Mutations in a minibinder against a Fur family transcriptional regulator

The target is a Fur family transcriptional regulator from Actinomycetes, possibly a single domain of it.

Target sequence: MRSVDPAVLLRRHGLRCTPGRLQALAMLSSSGVHQSSVEVFTQIRARGIPLDRATVYRNLETLEAVHLVHAVQGPGPKRYGIGSEPHPHTVCEECGRVDDLHGEQQRESVQRVMELSGLRPGATGSLLVYGRCAHCAA

Starting binder sequence: MFIYEYKLELEIPLEDGTIKMMMYFYTDEELSEEYLKDLADKIRKALKEDYEKSGHKVKKIRVVVGLVKEKEKN

Modelled complex:
Amino acid sequence: MRSVDPAVLLRRHGLRCTPGRLQALAMLSSSGVHQSSVEVFTQIRARGIPLDRATVYRNLETLEAVHLVHAVQGPGPKRYGIGSEPHPHTVCEECGRVDDLHGEQQRESVQRVMELSGLRPGATGSLLVYGRCAHCAA
Amino acid sequence: MFIYEYKLELEIPLEDGTIKMMMYFYTDEELSEEYLKDLADKIRKALKEDYEKSGHKVKKIRVVVGLVKEKEKN
Repeated sequence: MRSVDPAVLLRRHGLRCTPGRLQALAMLSSSGVHQSSVEVFTQIRARGIPLDRATVYRNLETLEAVHLVHAVQGPGPKRYGIGSEPHPHTVCEECGRVDDLHGEQQRESVQRVMELSGLRPGATGSLLVYGRCAHCAA
Repeated sequence: MFIYEYKLELEIPLEDGTIKMMMYFYTDEELSEEYLKDLADKIRKALKEDYEKSGHKVKKIRVVVGLVKEKEKN
């Protein structure tokens, strides 16, 4: 289903296809969970790729600047996920895990607010819904 | 480039938990307190109606909209 080559994505956005950028996209695409720069770095190093933390951080910033990834600022470190469009996220109040908002009613609430305000969320802003993740709620 | 950043905070108290939402938006003019109050009232009313239609018991929805920062162009 998802078959877009990360190298094609990078070239489409005018970016060089460095190993660090390819790996950051691969890590974020495969996990399904938003990750901090430290978490991305840890996974890249675990795969034997010799990239330092500063380079991973700069790669994530570059990917964010061209809207290939987005960042969510909640309690704790900034977390990155695949995609460019503003959309709502959930934040677990106990562990800080960030996921996309899955509740249909909550998504409709976000849409309603946008319709009534006539405004769009900015690139630095995110809609956050707080609660407990399935793991912490068990 | 004269930009005002506003934050909208939303709390929806439901029987099994409170939904908390934050949204940021930007304008090229400063919004009056009266406009912000009216916007919050509209959101509060609309969301209460929407959630009650879905079968929820919703008491007081909290909506707060306020200026976060401004960048002055001189």

All structures and binding effects here are computed predictions, and experiments might show something different.

Candidate 1 is Lys20Gln/Ile43Asn. In the starting template, Lys20 on the second strand pairs its backbone with target Tyr130, and Ile43 on the first helix rests against target Val113 and Leu116. The variant is predicted to bind less strongly. Its position on the target is uncertain, but a polar asparagine plausibly suits that hydrophobic patch poorly.

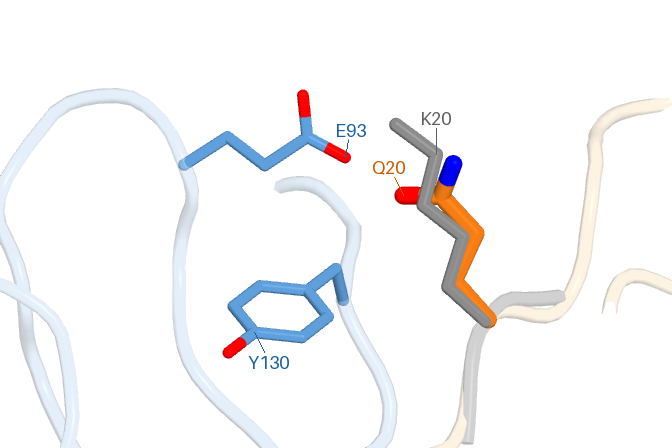
Lys20Gln overlaid on the template's pose, with the old side chain gray, the new one orange, and target Glu93 and Tyr130 blue. Throughout, dashed lines are the polar contacts of just the one model drawn; the text counts only contacts that most of the models share.

Candidate 2 is Leu10Ile/Ser54Ala. Leu10 grazes target Val113, and Ser54 hydrogen-bonds to target Gln105. Here the pair keeps predicted binding about steady, and the template stays. Alanine cannot make the serine's side-chain bond, which may therefore matter little, though there is no reliable model of this complex.

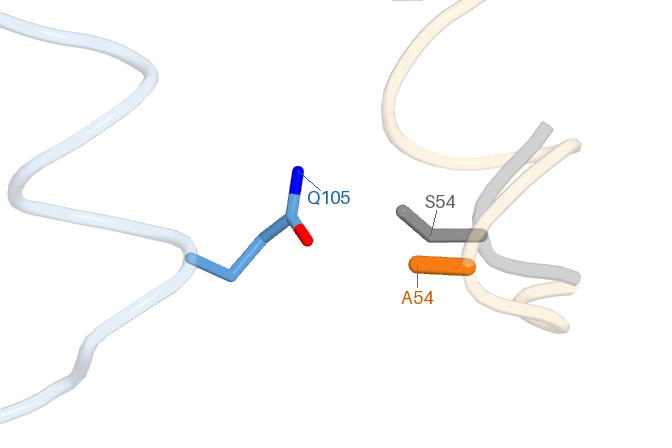
Ser54Ala beside target Gln105.

Candidate 3 is Met23Leu/Ala46Asp. Met23 lies among target Met114, Pro121 and Leu127, while Ala46 touches target Arg112. The variant's computed affinity decreases. No dependable structure emerges to explain this. Leucine may fit the hydrophobic site less well, or aspartate may weaken the binder's helix.

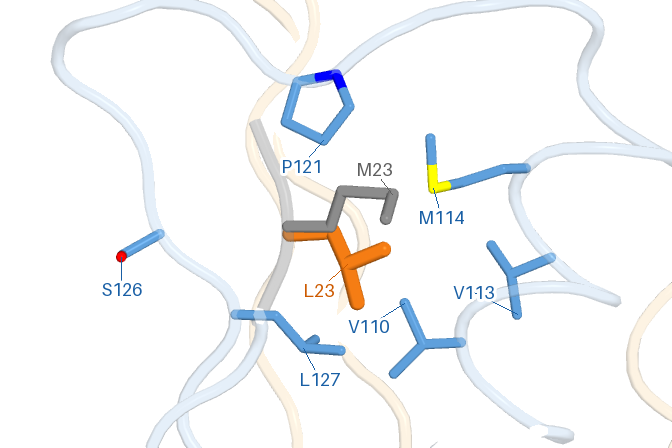
Met23Leu overlaid on the template's pose, near target Met114, Pro121 and Leu127.

Candidate 4 is Tyr26Val/Thr27Gln. On the second strand, Tyr26 only brushes target Gly122 and Gly125, and Thr27 has no lasting contact. With these mutations, predicted affinity rises sharply, and the variant becomes the template. Val26 pairs its backbone with target Arg120, Gln27 meets target Leu119, and binder Tyr24 gains a backbone bond to target Ser126. Valine's preference for strands may help extend the pairing, although either mutation could be responsible.

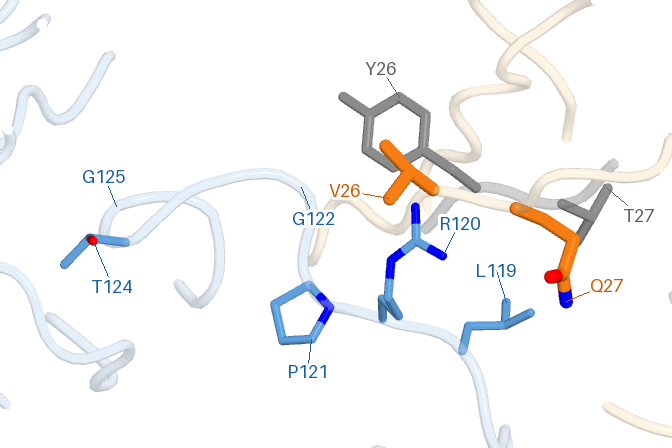
Tyr26Val/Thr27Gln along target Leu119, Arg120, Pro121 and Gly122.

Candidate 5 is Lys20Pro/Tyr51Lys. Lys20 makes a salt bridge to target Glu93 and a backbone bond to target Tyr130. On the helix, Tyr51 leans on target Gln105 and hydrogen-bonds to target Ser109. The variant is expected to bind far less strongly, and it cannot be placed reliably. Both changes are suspect: proline lacks the amide hydrogen used in strand pairing, and lysine gives up the aromatic ring.

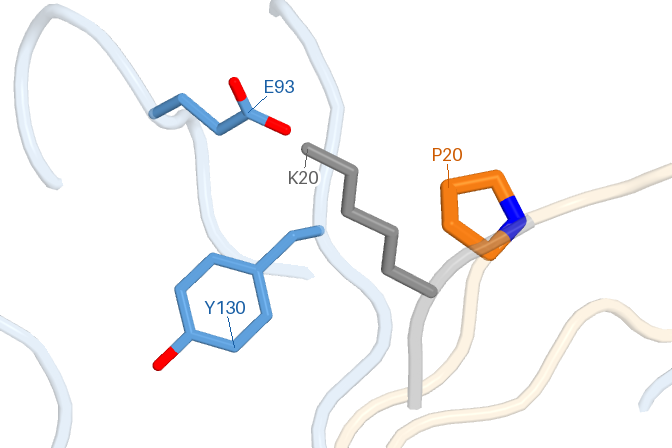
Lys20Pro beside target Glu93 and Tyr130.

Candidate 6 is Tyr51Ala/His56Leu. Tyr51 contacts target Gln105 and Ser109, whereas His56 sits in a loop with no consistent target partner. Here the mutations greatly lower predicted binding and leave the bound arrangement unresolved. Losing the tyrosine's ring and hydroxyl seems the likelier cause, though the loop change may contribute.

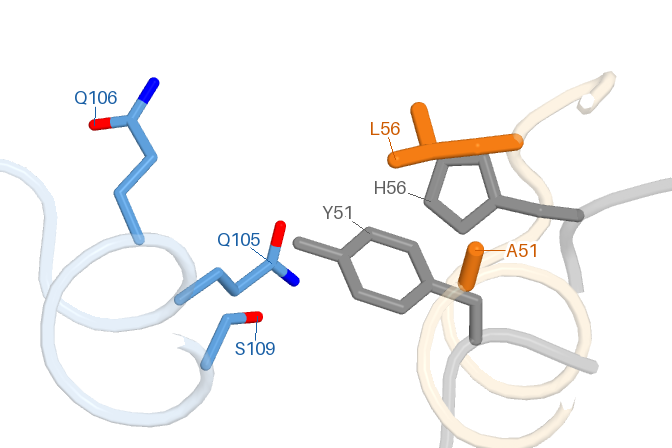
Tyr51Ala/His56Leu with target Gln105, Gln106 and Ser109.

Candidate 7 is Leu8Ile/Tyr51Leu. Leu8, on the first strand, touches target Val113, and Tyr51 spans target Gln105 and Ser109. The variant's modelled affinity decreases steeply, with no trustworthy pose. Hydrophobicity alone may be insufficient at binder position 51, since a leucine side chain cannot hydrogen-bond, but Leu8Ile could share the blame.

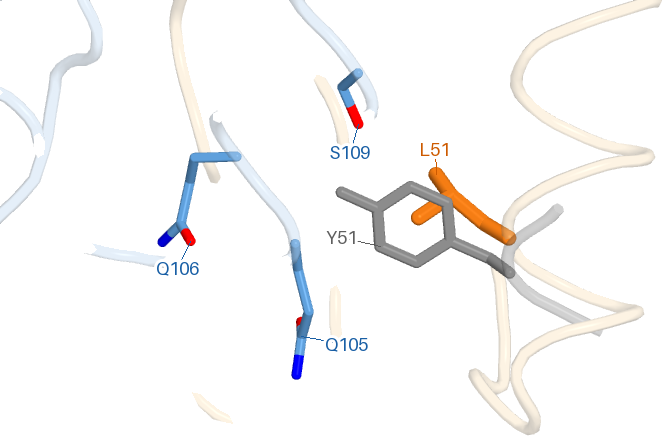
Tyr51Leu facing target Gln105, Gln106 and Ser109.

Candidate 8 is Met23Phe/Tyr24Met. Met23 now contacts target Val110, Val113 and Leu127, and Tyr24 makes backbone bonds to target Gly122 and Ser126. With this pair, predicted affinity rises, and both mutations join the template. The new residues keep those partners, and binder Met22 gains contact with target Leu128. The larger, stiffer phenylalanine may fill the hydrophobic site better, although its effect cannot be separated from that of Met24.

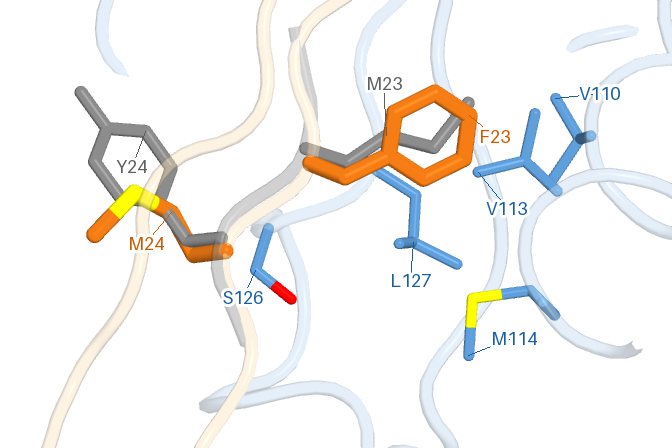
Met23Phe/Tyr24Met among target Val110, Val113, Ser126 and Leu127.

Candidate 9 is Leu39Tyr/Asp50Asn. Along the helix, Leu39 sits against target Leu116 and Ser117, and Asp50 forms a salt bridge with target Arg112. The variant is predicted to bind more weakly. The binder shifts, with Tyr39 hydrogen-bonding to the backbone of target Ser117 and Asn50 to target Arg112. Among several contact changes, binder Phe23 loses target Val110. The bulkier tyrosine may displace the helix at a cost the new bonds do not repay.

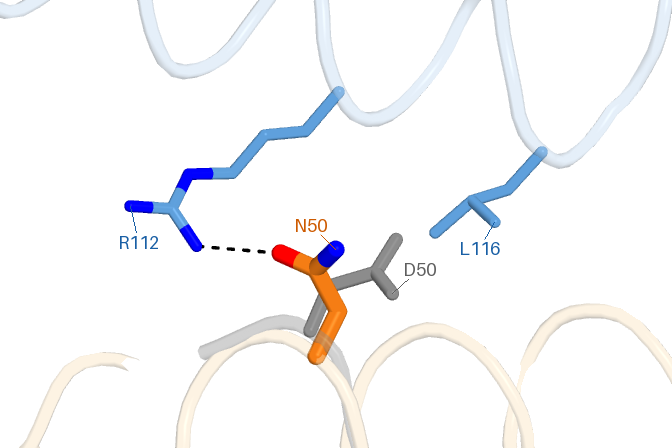
Asp50Asn near target Arg112 and Leu116, with the template overlaid on the new pose.

Candidate 10 is Phe25Glu/Lys42Met. Phe25 nestles against target Met114, Ser117 and Leu119, while Lys42 just reaches target Leu116. Here the pair lowers computed binding severely, and no clear binding mode remains. A likely cause is the cost of burying glutamate's charge in a largely nonpolar site.

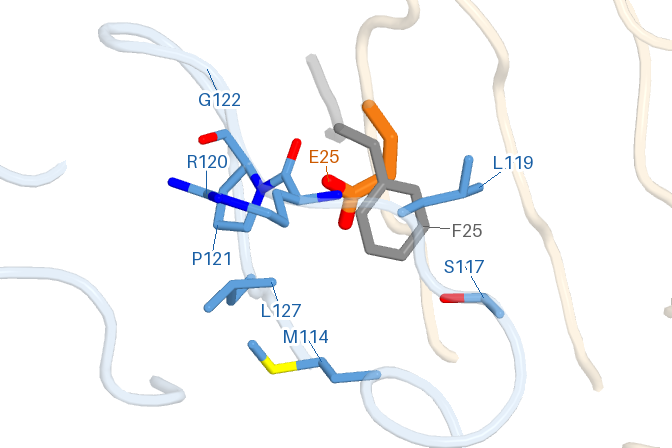
Phe25Glu among target Met114, Ser117 and Leu119.

Candidate 11 is Phe25His/Tyr51Trp. Phe25 touches target Met114, Ser117 and Leu119, and Tyr51 engages target Gln105 and Ser109. The variant's predicted affinity decreases. His25 retains target Met114 and Leu119 and bonds to the backbone of target Arg120, while Trp51 keeps the tyrosine's partners and adds target Gln106. These contacts do not explain the decline, though histidine's polarity might.

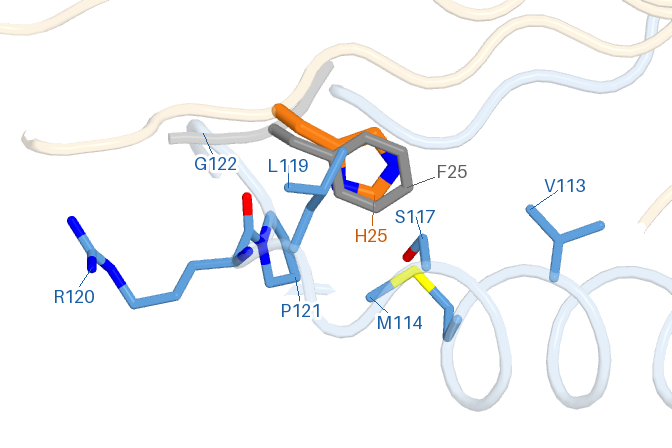
Phe25His beside target Met114, Leu119 and Arg120.

Candidate 12 is Met24Asn/Ala46Lys. Met24 pairs through its backbone with target Gly122 and Ser126, and Ala46 lies against target Arg112. With these mutations, modelled affinity falls. Asn24 preserves the backbone bonds, while Lys46 brings a positive charge close to target Arg112. Repulsion is a plausible reason, as is asparagine's weak preference for strands.

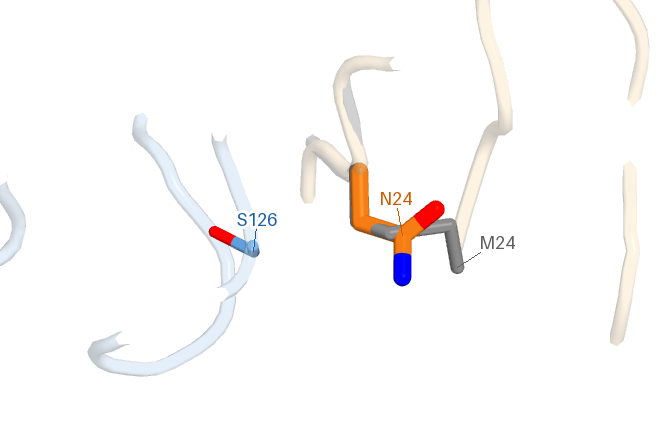
Met24Asn next to target Ser126.

Candidate 13 is Leu8Ile/Leu47Glu. Leu8 skims target Val113 in this template, and Leu47 rests on target Ser109 and Arg112. The variant is expected to bind less strongly. Glu47 hydrogen-bonds to that serine and forms a salt bridge with the arginine, but binder Phe25 loses target Met114 and Ser117, and binder Ile43 loses target Leu116. The polar gains apparently fail to offset the lost packing.

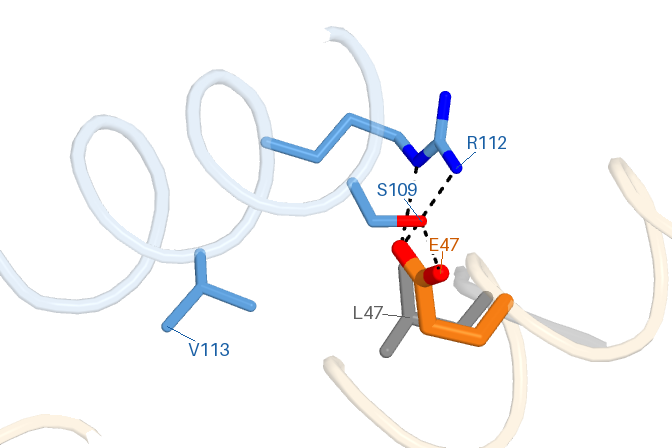
Leu47Glu facing target Ser109, Arg112 and Val113.

Candidate 14 is Phe23Glu/Val26Leu. Phe23 sits among target Val110, Val113 and Leu127, and Val26 pairs with the backbone of target Arg120. Here the mutations lower predicted binding drastically. The complex is too uncertain to interpret, but a carboxylate among those hydrocarbon side chains is probably the larger liability.

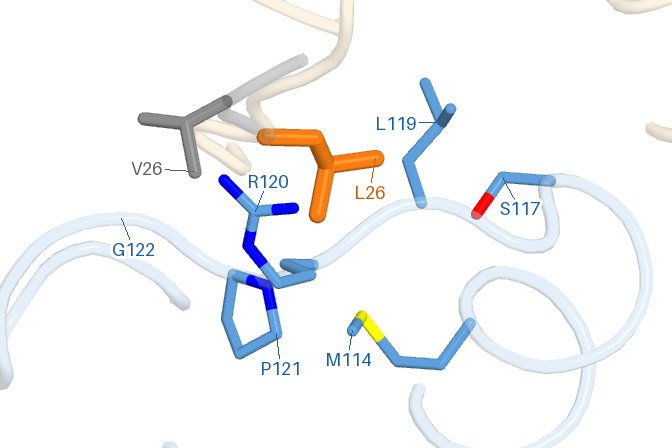
Val26Leu overlaid on the template's pose, near target Arg120, Pro121 and Gly122.

Candidate 15 is Phe25Leu/Asp50Leu. Phe25 contacts target Met114, Ser117 and Leu119, and Asp50 holds the salt bridge to target Arg112. The variant's computed affinity increases, making it the template. Leu25 keeps target Met114 and Leu119, Leu50 lies against target Glu108 and Ser109, and binder Leu47 now reaches target Val113. Nonpolar packing seems able to replace both the ring and the salt bridge, though each mutation's share is unknown.

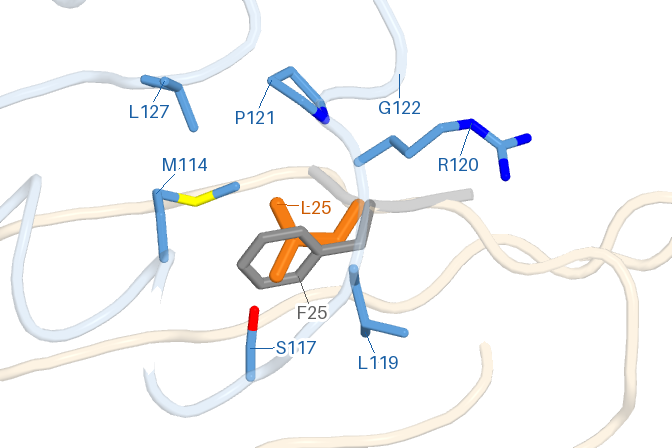
Phe25Leu among target Met114, Ser117 and Leu119.

Candidate 16 is Leu8Ser/Val26Leu. Leu8 touches target Val113, and Val26 lies along target Arg120 and Gly122. With this pair, predicted affinity falls. Leu26 keeps the backbone bond to target Arg120 and adds target Pro121, but Ser8 makes no stable contact, and binder Phe23 loses target Met114. Serine may thin the hydrophobic cluster, and leucine may support the strand less well than valine.

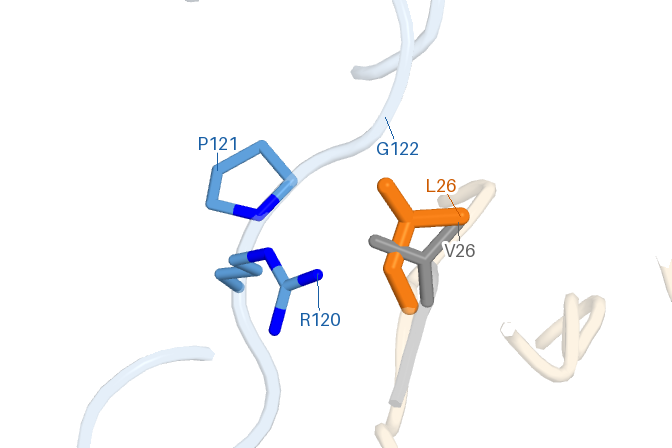
Val26Leu beside target Arg120, Pro121 and Gly122.

Candidate 17 is Ile19Tyr/Leu39His. Ile19 has only glancing contact with target Gln106 and Val129, while Leu39 sits on target Leu116 and Ser117. The variant is predicted to bind much less strongly. Tyr19 finds no steady partner, His39 bonds to the backbone of target Leu116, and the binder shifts. Its Phe23 loses target Val110 and Met114, and its Met24 loses the bond to target Gly122. As in candidate 9, a polar ring at position 39 may unseat the binder.

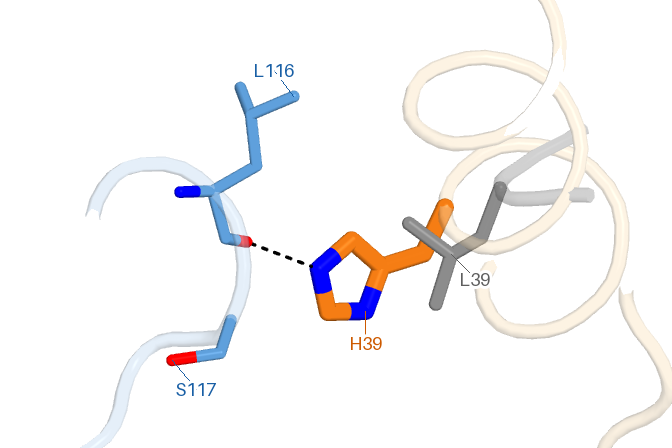
Leu39His near target Leu116 and Ser117, with the template overlaid on the new pose.

The best design overall is candidate 15, which carries Met23Phe/Tyr24Met/Phe25Leu/Tyr26Val/Thr27Gln/Asp50Leu. Its interface is confidently modelled, and it is predicted to bind far more strongly than the starting binder.

Final binder sequence: MFIYEYKLELEIPLEDGTIKMMFMLVQDEELSEEYLKDLADKIRKALKELYEKSGHKVKKIRVVVGLVKEKEKN

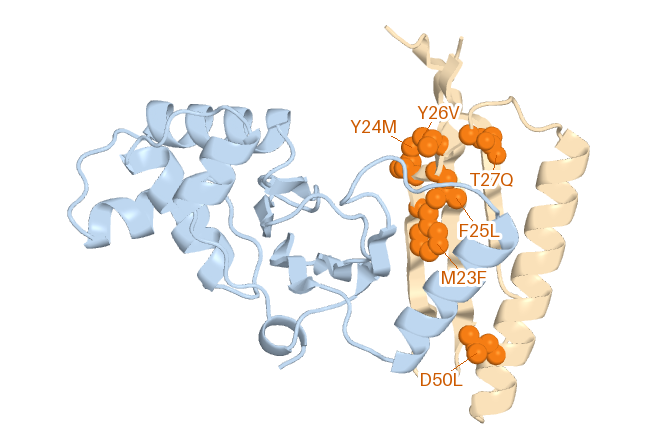
The final complex, with the target pale blue, the binder pale orange, and side chains that differ from the start as orange spheres.

For this target, the predictions favor a binder that offers a strand for backbone pairing and a helix for hydrophobic packing. Binder positions 20, 22, 24 and 26 pair with target Tyr130, Leu128, Ser126 and Gly122, and Arg120, in that order, and valine appears to suit position 26. Between them, the preferred side chains are nonpolar: phenylalanine at 23 against target Val110, Val113, Met114 and Leu127, and leucine at 25 against target Met114 and Leu119. Binder Gln27 adds further contact with that target leucine.

On the helix, the predictions favor aliphatic side chains at 39, 43, 47 and 50, covering the target from Glu108 to Ser117 with support from binder Leu8. Tyrosine is preferred at 51, where it both packs and hydrogen-bonds to target Ser109.

Because the mutations come in pairs, each preference is an inference. With that caution, the predictions argue against charge at binder positions 23 and 25, proline in the pairing strand, polar rings at 39, lysine near target Arg112, and removing the ring at 51. They also disfavor trading hydrophobic packing for extra hydrogen bonds or salt bridges.